The target is a DUF2383 domain-containing protein from Chitinophaga: MRRDYIVEIFEELGKILAAVVLLKKTQPGKALDQINTAFKGTKFGDRAAFDSLSTEAFPDFLEQRQMGYETAEVIVDLLLEEVEIRLAMGDVEPLPALLEKTRLLMDYAVQKETALKIFSLKHDQQSARLKDLSGKII

The starting design is an 80-residue minibinder: NKEEEIEIIEEEIEIILEIIEEIIEYLEMLIEKMREYKEEGDKEGVEIMARSLRHNLRYLREQIRILRIFLKVLEELKNQ

In silico complex, binder last:
């Protein structure tokens, strides 16, 4: 039962990402709502729990909950979309904290991929995008 | 408006196609490295490339899924 639920969550996160990419320019508020719903199926439990974690507690939370690196990568994609959406809307107040959590989550996925000796183009592209978006915040 | 929505979707399709091309080039590189490791008898190198191929093939399938959604939306917009 739980394995079937986890597989469904991973596929559902991919569908949410596709929906966000489609909505982000025409209906940014709906794209942000989609991003928030993605957290229900993760080990964060909901968006509010994700927001409540300090950056200091964040890496230990990921290790304690044994977050899957594939799930972490999809969440990073969603968070990078959120940063882009909020930049376009001029909503920059939450972005420094959001970017730091995104970086920590990405570092977690890289740590797990390195332990498995996996070469990942997706990570390389995510890292470049994080750097680009961070430069736009000043 | 409808023409602006079409332009947005077409732009996103172009971005996805560029990413797909980059993934295909990356897969070709991994396949070539795997062949080199196989000729050298380096079983660990072969396994690393095989895991990396499966990982990046999943990424390719994700991008193709997004592309299909955008192509369907584009078709619907143009047929209104």
């Amino acid at each position: 039962m739980r394995r079937d639920y986890i597989v469904e969550i991973f596929e559902e996160l991919g569908k949410i990402l596709a929906a966000v990419v489609l909505l982000k320019k025409t209906q940014p508020g709906k794209a942000l709502d989609q991003i928030n719903t993605a957290f229900k199926g993760t080990k964060f439990g909901d968006r509010a729990a994700f927001d409540s974690l300090s950056t200091e507690a964040f890496p230990d939370f990921l290790e304690q909950r044994q977050m899957g690196y594939e799930t972490a990568e999809v969440i990073v994609d969603l968070l990078l979309e959120e940063v882009e959406i909020r930049l376009a809307m001029g909503d920059v107040e939450p972005l420094p904290a959001l970017l730091e959590k995104t970086r920590l989550l990405m570092d977690y996925a890289v740590q797990k991929e390195t332990a498995l000796k996996i070469f990942s183009l997706k990570h390389d592209q995510q890292s470049a995008r994080l750097k680009d978006l961070s430069g736009k915040i000043i | 408006n409808k023409e602006e929505e079409i332009e947005i979707i077409e732009e996103e399709i172009e971005i996805i196609l560029e990413i797909i091309e980059e993934i295909i080039e990356y897969l070709e590189m991994l396949i070539e490295k795997m062949r080199e490791y196989k000729e050298e008898g380096d079983k660990e190198g072969v396994e690393i490339m095989a895991r990396s191929l499966r990982h990046n093939l999943r990424y390719l399938r994700e991008q193709i899924r997004i592309l299909r959604i955008f192509l369907k939306v584009l078709e619907e917009l143009k047929n209104q």

The binder lays two helices across the target. One end of the site is helical, with the target's A18, V21 and L22 beside its charged K25. The other includes a target loop running through K117, I118, F119 and S120, followed by L121, K122 and Q125 in a helix. Every structure and binding effect here is computed rather than measured. Each trial makes one or more swaps in the best binder so far, called the baseline.

Carrying Y26H, the binder in trial 1 is predicted to be much weaker than the baseline. The tyrosine, on the first helix, lies against the target's S120 and L121, while histidine reaches only L121. Its smaller, more polar ring is probably a poorer cover for that leucine.

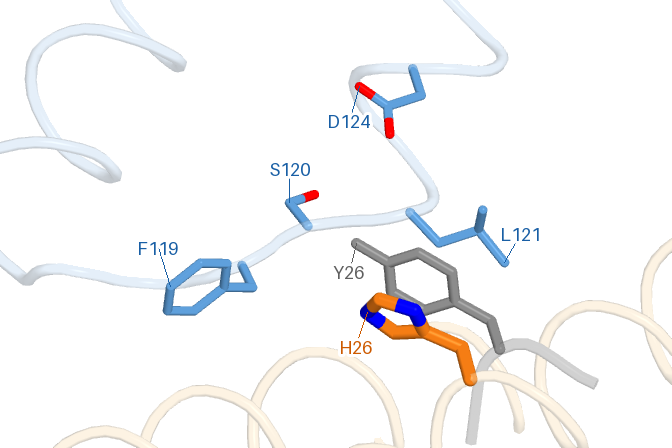
Y26H beside the target's F119, S120, L121 and D124, with the old side chain gray, the new one orange and target residues blue. Each close-up shows one of several predicted models, with close polar atoms joined by dashes; a bond that most other predictions lack is treated as absent in the text.

With I16T/E22Q/M49Y in trial 2, the baseline is expected to be outperformed. Position 16 has no steady target contact either way. Glutamine at 22 keeps the hydrogen bond to the target's Q125 while shedding a charge, and tyrosine at 49, on the second helix, replaces methionine against the target's F119. The binder's I69 also settles onto the target's A18. Aromatic packing may help, but no swap can take the credit alone. All three carry forward.

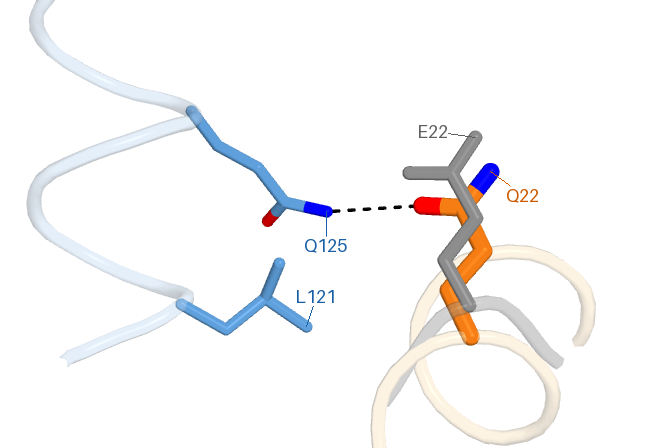
E22Q with the target's L121 and Q125.

In silico, trial 3's I9H/Y26W/E44D should lower affinity sharply. Histidine at 9 still meets the target's L22, though it is more polar than isoleucine. Tryptophan at 26 spreads from the target's L121 onto F119 and S120, and the shorter aspartate at 44 loses the salt bridge to the target's K117. Broader contact from one residue does not ensure a better design.

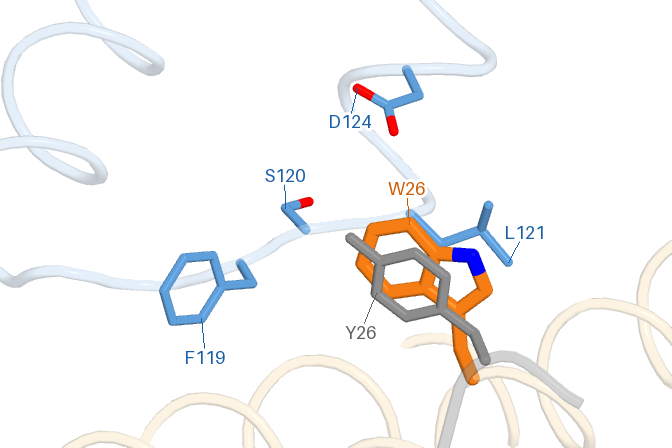
Y26W with the target's F119, S120, L121 and D124.

The predicted affinity of trial 4's S52Y variant comes out far behind the baseline. The serine, on the second helix, nestles against the target's F119 and hydrogen-bonds to its backbone. With tyrosine, the model cannot place the binder reliably, which suggests there is no room for a large ring so close to the loop.

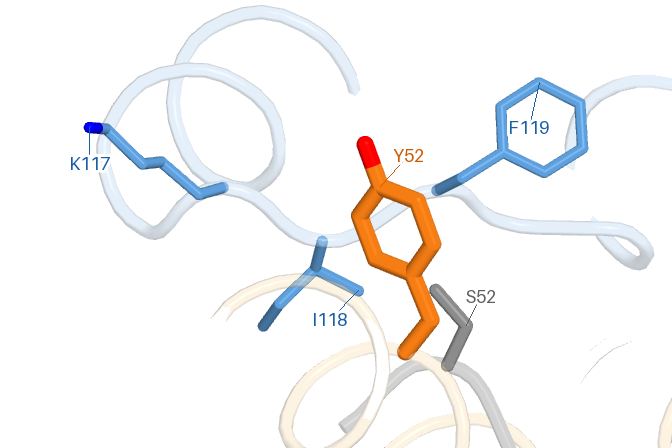
S52Y with the target's K117, I118 and F119.

Trial 5's mutant, E11Y/I48E/R51W, is classed by prediction as strongly affinity-reducing. Tyrosine at 11 gives up the salt bridge to the target's K25. Glutamate at 48 stays against the target's K117 but leaves F119, and tryptophan at 51 trades a hydrogen bond to the target's L116 backbone for a graze of I118. Any of these losses could contribute.

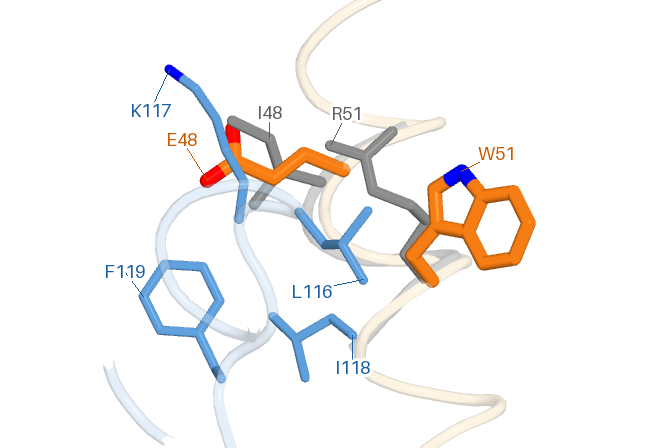
I48E/R51W with the target's L116, K117, I118 and F119.

Per the model, Q22K/Y49R/F70R in trial 6 probably lowers affinity a great deal. Lysine at 22 loses the bond to the target's Q125, and arginine at 49 comes away from its F119. The binder's F70 had covered the target's A18, V21 and L22, whereas arginine sits near its like-charged K24. Positive charges seem poor substitutes on these largely nonpolar surfaces.

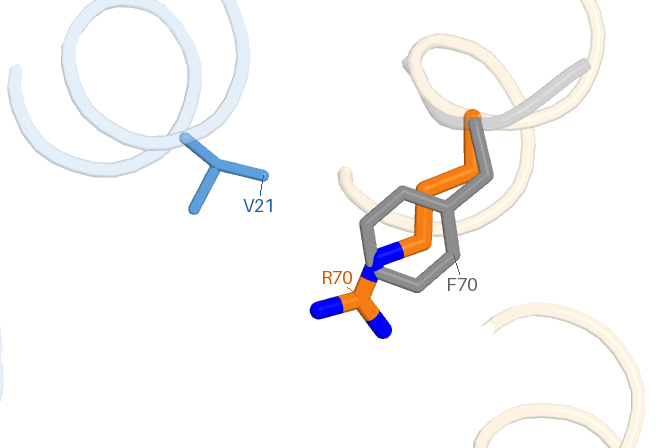
F70R with the target's V21, the old binder laid onto the new pose.

Carrying F70L, the binder in trial 7 is predicted to bind about as well as the baseline. Leucine keeps the target's L22 but lets go of A18 and V21, while the binder's H55 gains a hydrogen bond to the target's E73. A smaller hydrophobic side chain appears adequate here, though the baseline keeps phenylalanine.

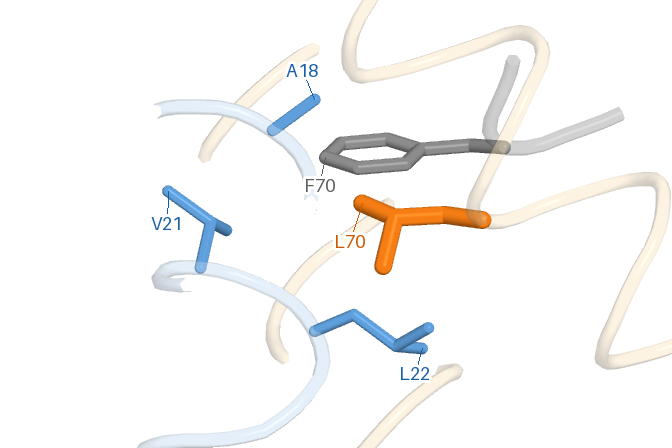
F70L with the target's A18, V21 and L22.

If trial 8's Q22H goes ahead, the baseline is expected to remain the better binder. Glutamine hydrogen-bonds to the target's Q125, while histidine only brushes it and L121. The ring can form hydrogen bonds too, but probably lacks the reach and flexibility to make this one.

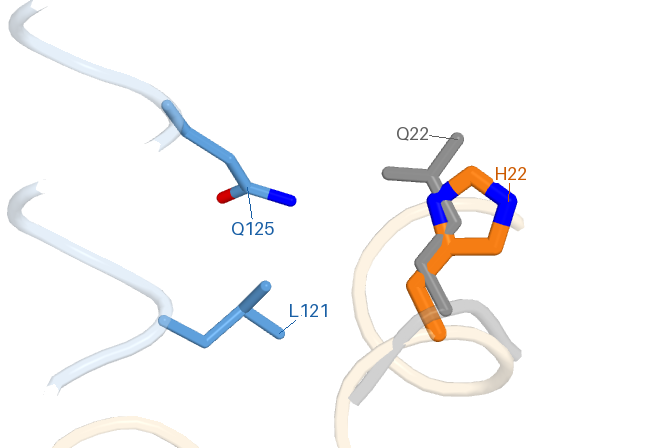
Q22H with the target's L121 and Q125.

In silico, Q22F/Y26K/R65Y in trial 9 should cut affinity substantially. Tyrosine at 65 goes well beyond arginine's light touch on the target's F10, packing on F10, E11, G14 and K15 and bonding to that E11's backbone. But phenylalanine at 22 exchanges the bond to the target's Q125 for packing on L121, and lysine at 26 puts a charged side chain against the same leucine. These changes may outweigh the new patch.

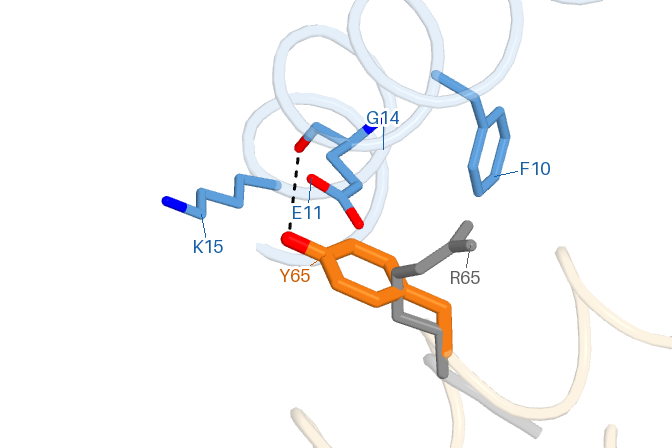
R65Y with the target's F10, E11, G14 and K15.

The computed affinity of trial 10's R58A variant comes out about even with the baseline. Arginine packs and forms a salt bridge with the target's E70, and alanine makes no lasting contact. The bridge apparently adds little, perhaps because water competes for both charges. The arginine stays.

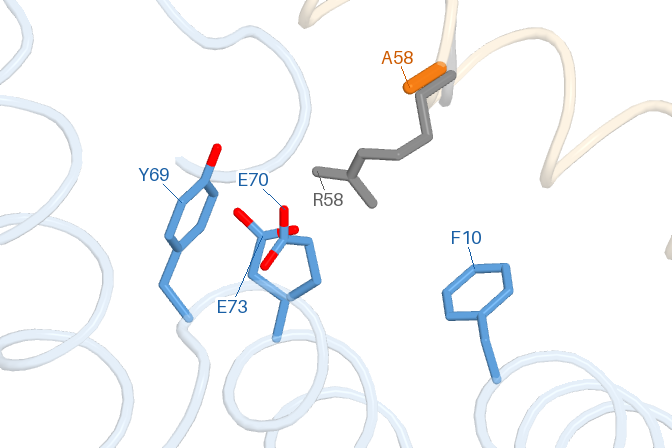
R58A with the target's F10, Y69, E70 and E73.

Trial 11's Q22Y/Y59D/V73I is predicted to fall firmly in the affinity-reducing class. The binder's Y59 had rested on the target's L121 and K122 and bonded to Q125. Aspartate keeps only K122 and brings a negative charge near the target's E73. Tyrosine at 22 also loses its bond to Q125, and isoleucine at 73 loosens contact with the target's L22. Elsewhere, the binder's E62 loses its salt bridge to K122, so the damage is probably shared.

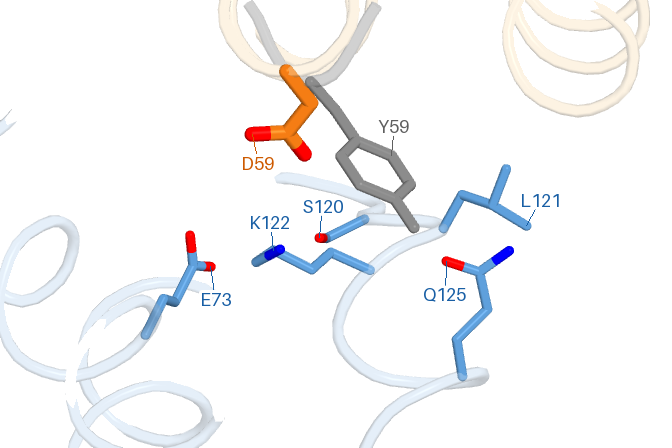
Y59D with the target's E73, S120, L121, K122 and Q125.

Per the model, Y49W in trial 12 probably leaves affinity about where it is. Tryptophan packs on the target's F119 as tyrosine does, although the binder's I48 and S52 stop packing there and its E44 loses the bridge to the target's K117. Either ring seems to serve, and tyrosine is retained.

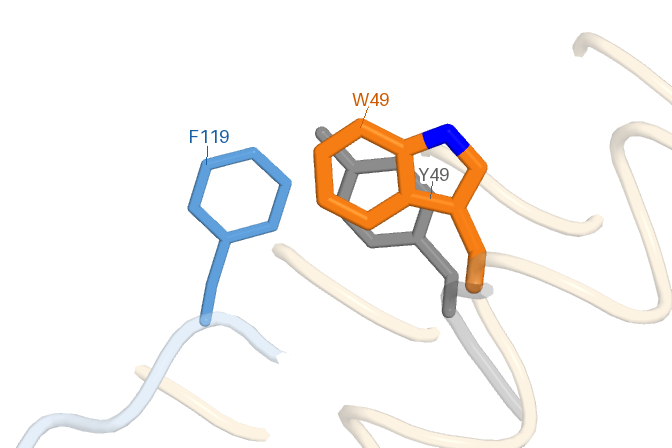
Y49W with the target's F119.

Carrying I8L/E12I/Y26R, trial 13's binder is probably far weaker than the baseline in the model. Before the swaps, I8 skims the target's L22, K25 and T26, while the binder's E12 rests on the target's V21 and its Y26 on L121. Afterward there is no dependable pose to inspect. A charge at 26 is a plausible culprit, but it is not isolated.

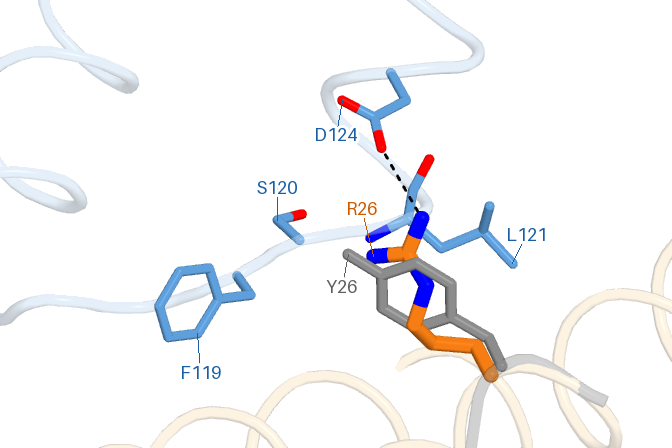
Y26R with the target's F119, S120, L121 and D124.

If trial 14's I19T goes ahead, the baseline is predicted to be outperformed. Both side chains, on the first helix, only graze the target's Q125, so direct contact does not explain the gain. Elsewhere, the binder's E12 picks up the target's L22, its Y26 reaches F119, and its R51 bonds to the K117 backbone, while its E44 loses the K117 salt bridge. The smaller, polar threonine may let the helices settle differently. It joins the baseline.

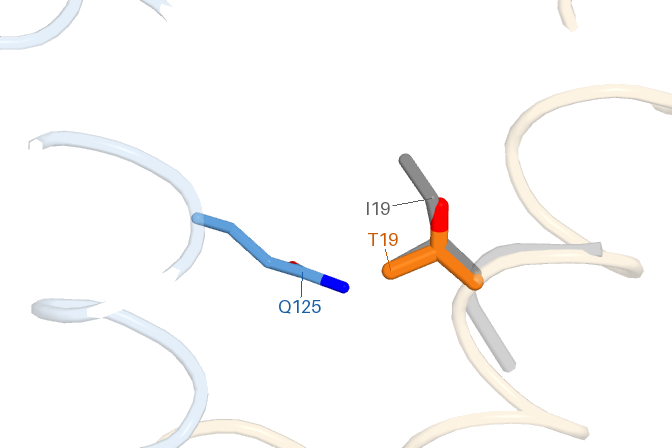
I19T with the target's Q125.

In silico, L30Q/H55Y/Y59W in trial 15 should lower affinity markedly. Position 30 stays on the fringe of the target's F119. Histidine at 55 had bonded to the target's E113 and S120, and tyrosine keeps S120 but turns from E113 toward Y69 and E73. Tryptophan at 59 packs on the target's Q125 without tyrosine's hydrogen bond. The larger rings may disturb the fit, and glutamine could weaken the binder's own packing.

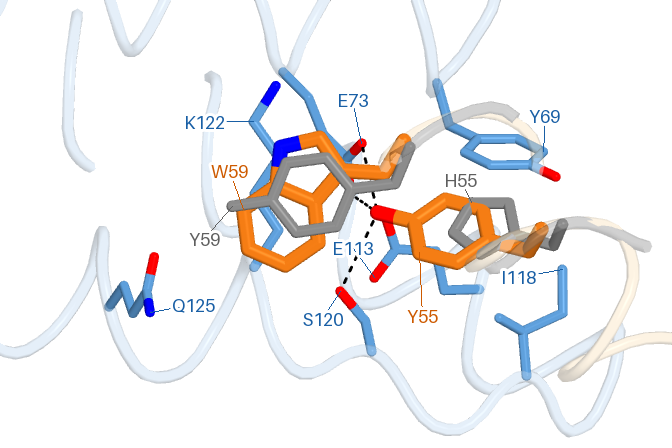
H55Y/Y59W with the target's Y69, E73, E113, I118, S120, K122 and Q125, the old binder laid onto the new pose.

The modelled affinity of trial 16's Y26F/H55N/F70L variant comes out behind the baseline. Phenylalanine at 26 preserves packing on the target's F119 and L121, and leucine at 70 again keeps only L22. Asparagine at 55 still touches the target's I118 but loses the bonds to E113 and S120. Since F70L was neutral on an earlier baseline, H55N is a reasonable suspect, though the missing hydroxyl at 26 could also matter.

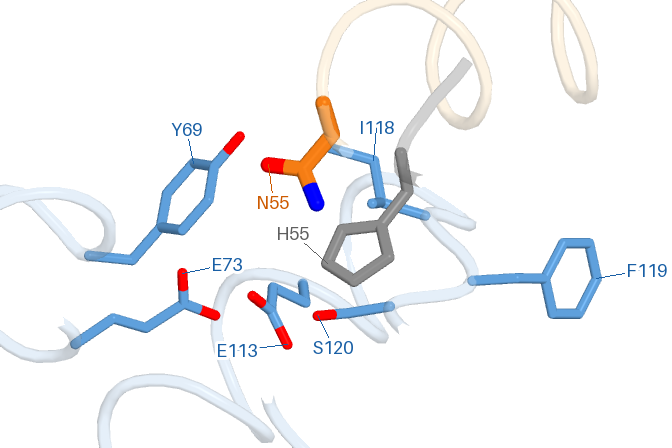
H55N with the target's Y69, E73, E113, I118, F119 and S120.

The prediction for trial 17 classes N56F/E62G/F70I as severely affinity-reducing. The binder's N56 had bonded to the backbone of the target's F119 and L121, its E62 had paired with K122, and its F70 had covered the patch around V21. The variant has no trustworthy pose. Phenylalanine cannot make asparagine's hydrogen bonds, and glycine both removes a charge and tends to destabilize helices.

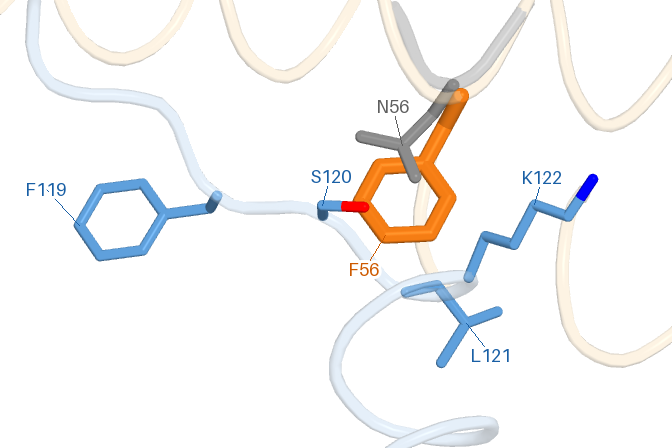
N56F with the target's F119, S120, L121 and K122, the variant laid onto the earlier design's pose.

Per the model, E62W in trial 18 probably lowers affinity steeply. Glutamate forms a salt bridge with the target's K122, despite lying near its like-charged E73. Tryptophan instead packs on the target's F10, L13, G14 and V74, while the binder's Y26 leaves F119 and its R51 loses the K117 backbone bond. The new packing apparently cannot repay the lost charge pair and the shifts along the loop.

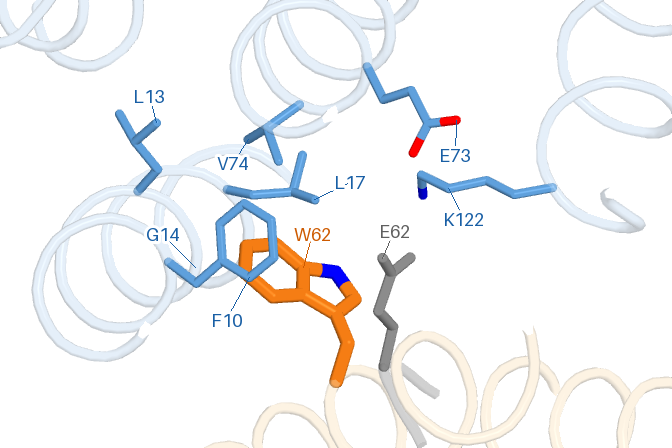
E62W with the target's F10, L13, G14, L17, E73, V74 and K122.

Carrying N56S/R58V/Y59N, the binder in trial 19 is predicted to be far weaker than the baseline, and its placement is uncertain. The swaps remove the asparagine that bonds to the target's backbone, the arginine now paired with its E73 and E113, and the tyrosine spanning its L121, K122 and Q125. Because R58A was tolerated earlier, the shortened side chains at 56 and 59 are the likelier causes.

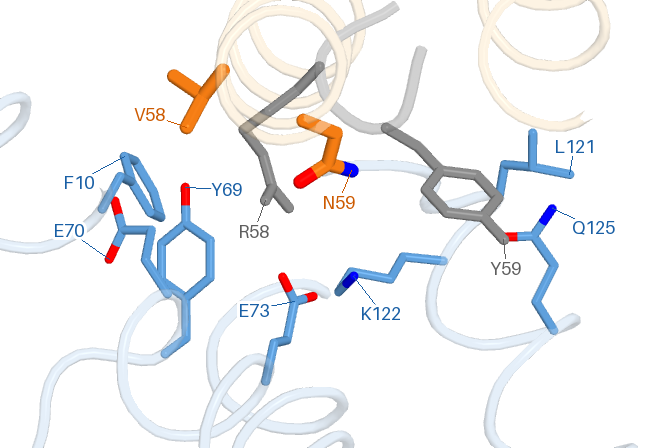
R58V/Y59N with the target's F10, Y69, E70, E73, L121, K122 and Q125.

The best design overall comes from trial 14 and carries I16T/I19T/E22Q/M49Y. It is predicted to bind far better than the start, with a confidently modelled interface: NKEEEIEIIEEEIEITLETIEQIIEYLEMLIEKMREYKEEGDKEGVEIYARSLRHNLRYLREQIRILRIFLKVLEELKNQ

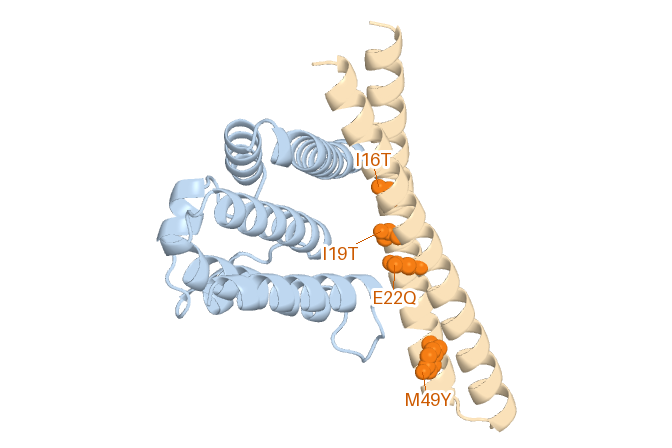
The whole final complex, with the target pale blue, the binder pale orange and side chains that differ from the start shown as orange spheres.

The predictions favor a binder that fits closely along the target's stretch from K117 to Q125. Binder positions 52 and 56 offer compact polar side chains, serine and asparagine, to the target backbone, and histidine at 55 bonds to the target's E113 and S120. Hydrophobic packing surrounds these bonds, with tyrosine at 26, isoleucine at 48 and tyrosine or tryptophan at 49 around the target's F119. The binder's Q22 and Y59 bond to the target's Q125, and its E62 pairs with K122. Single swaps support the choices at 22, 26, 52 and 62 most directly, while the case for 48, 55, 56 and 59 rests on combined swaps.

At the other end, the target's L22 patch accepts phenylalanine or leucine from binder position 70. Threonine is favored over isoleucine at 19, and the arginine at 58 looks dispensable. The predictions argue against bulky rings at 52 and 62, histidine at 22 or 26 and, less directly, charged side chains on the hydrophobic patches. Extra packing is generally disfavored when it costs an existing hydrogen bond or salt bridge near the center of the site.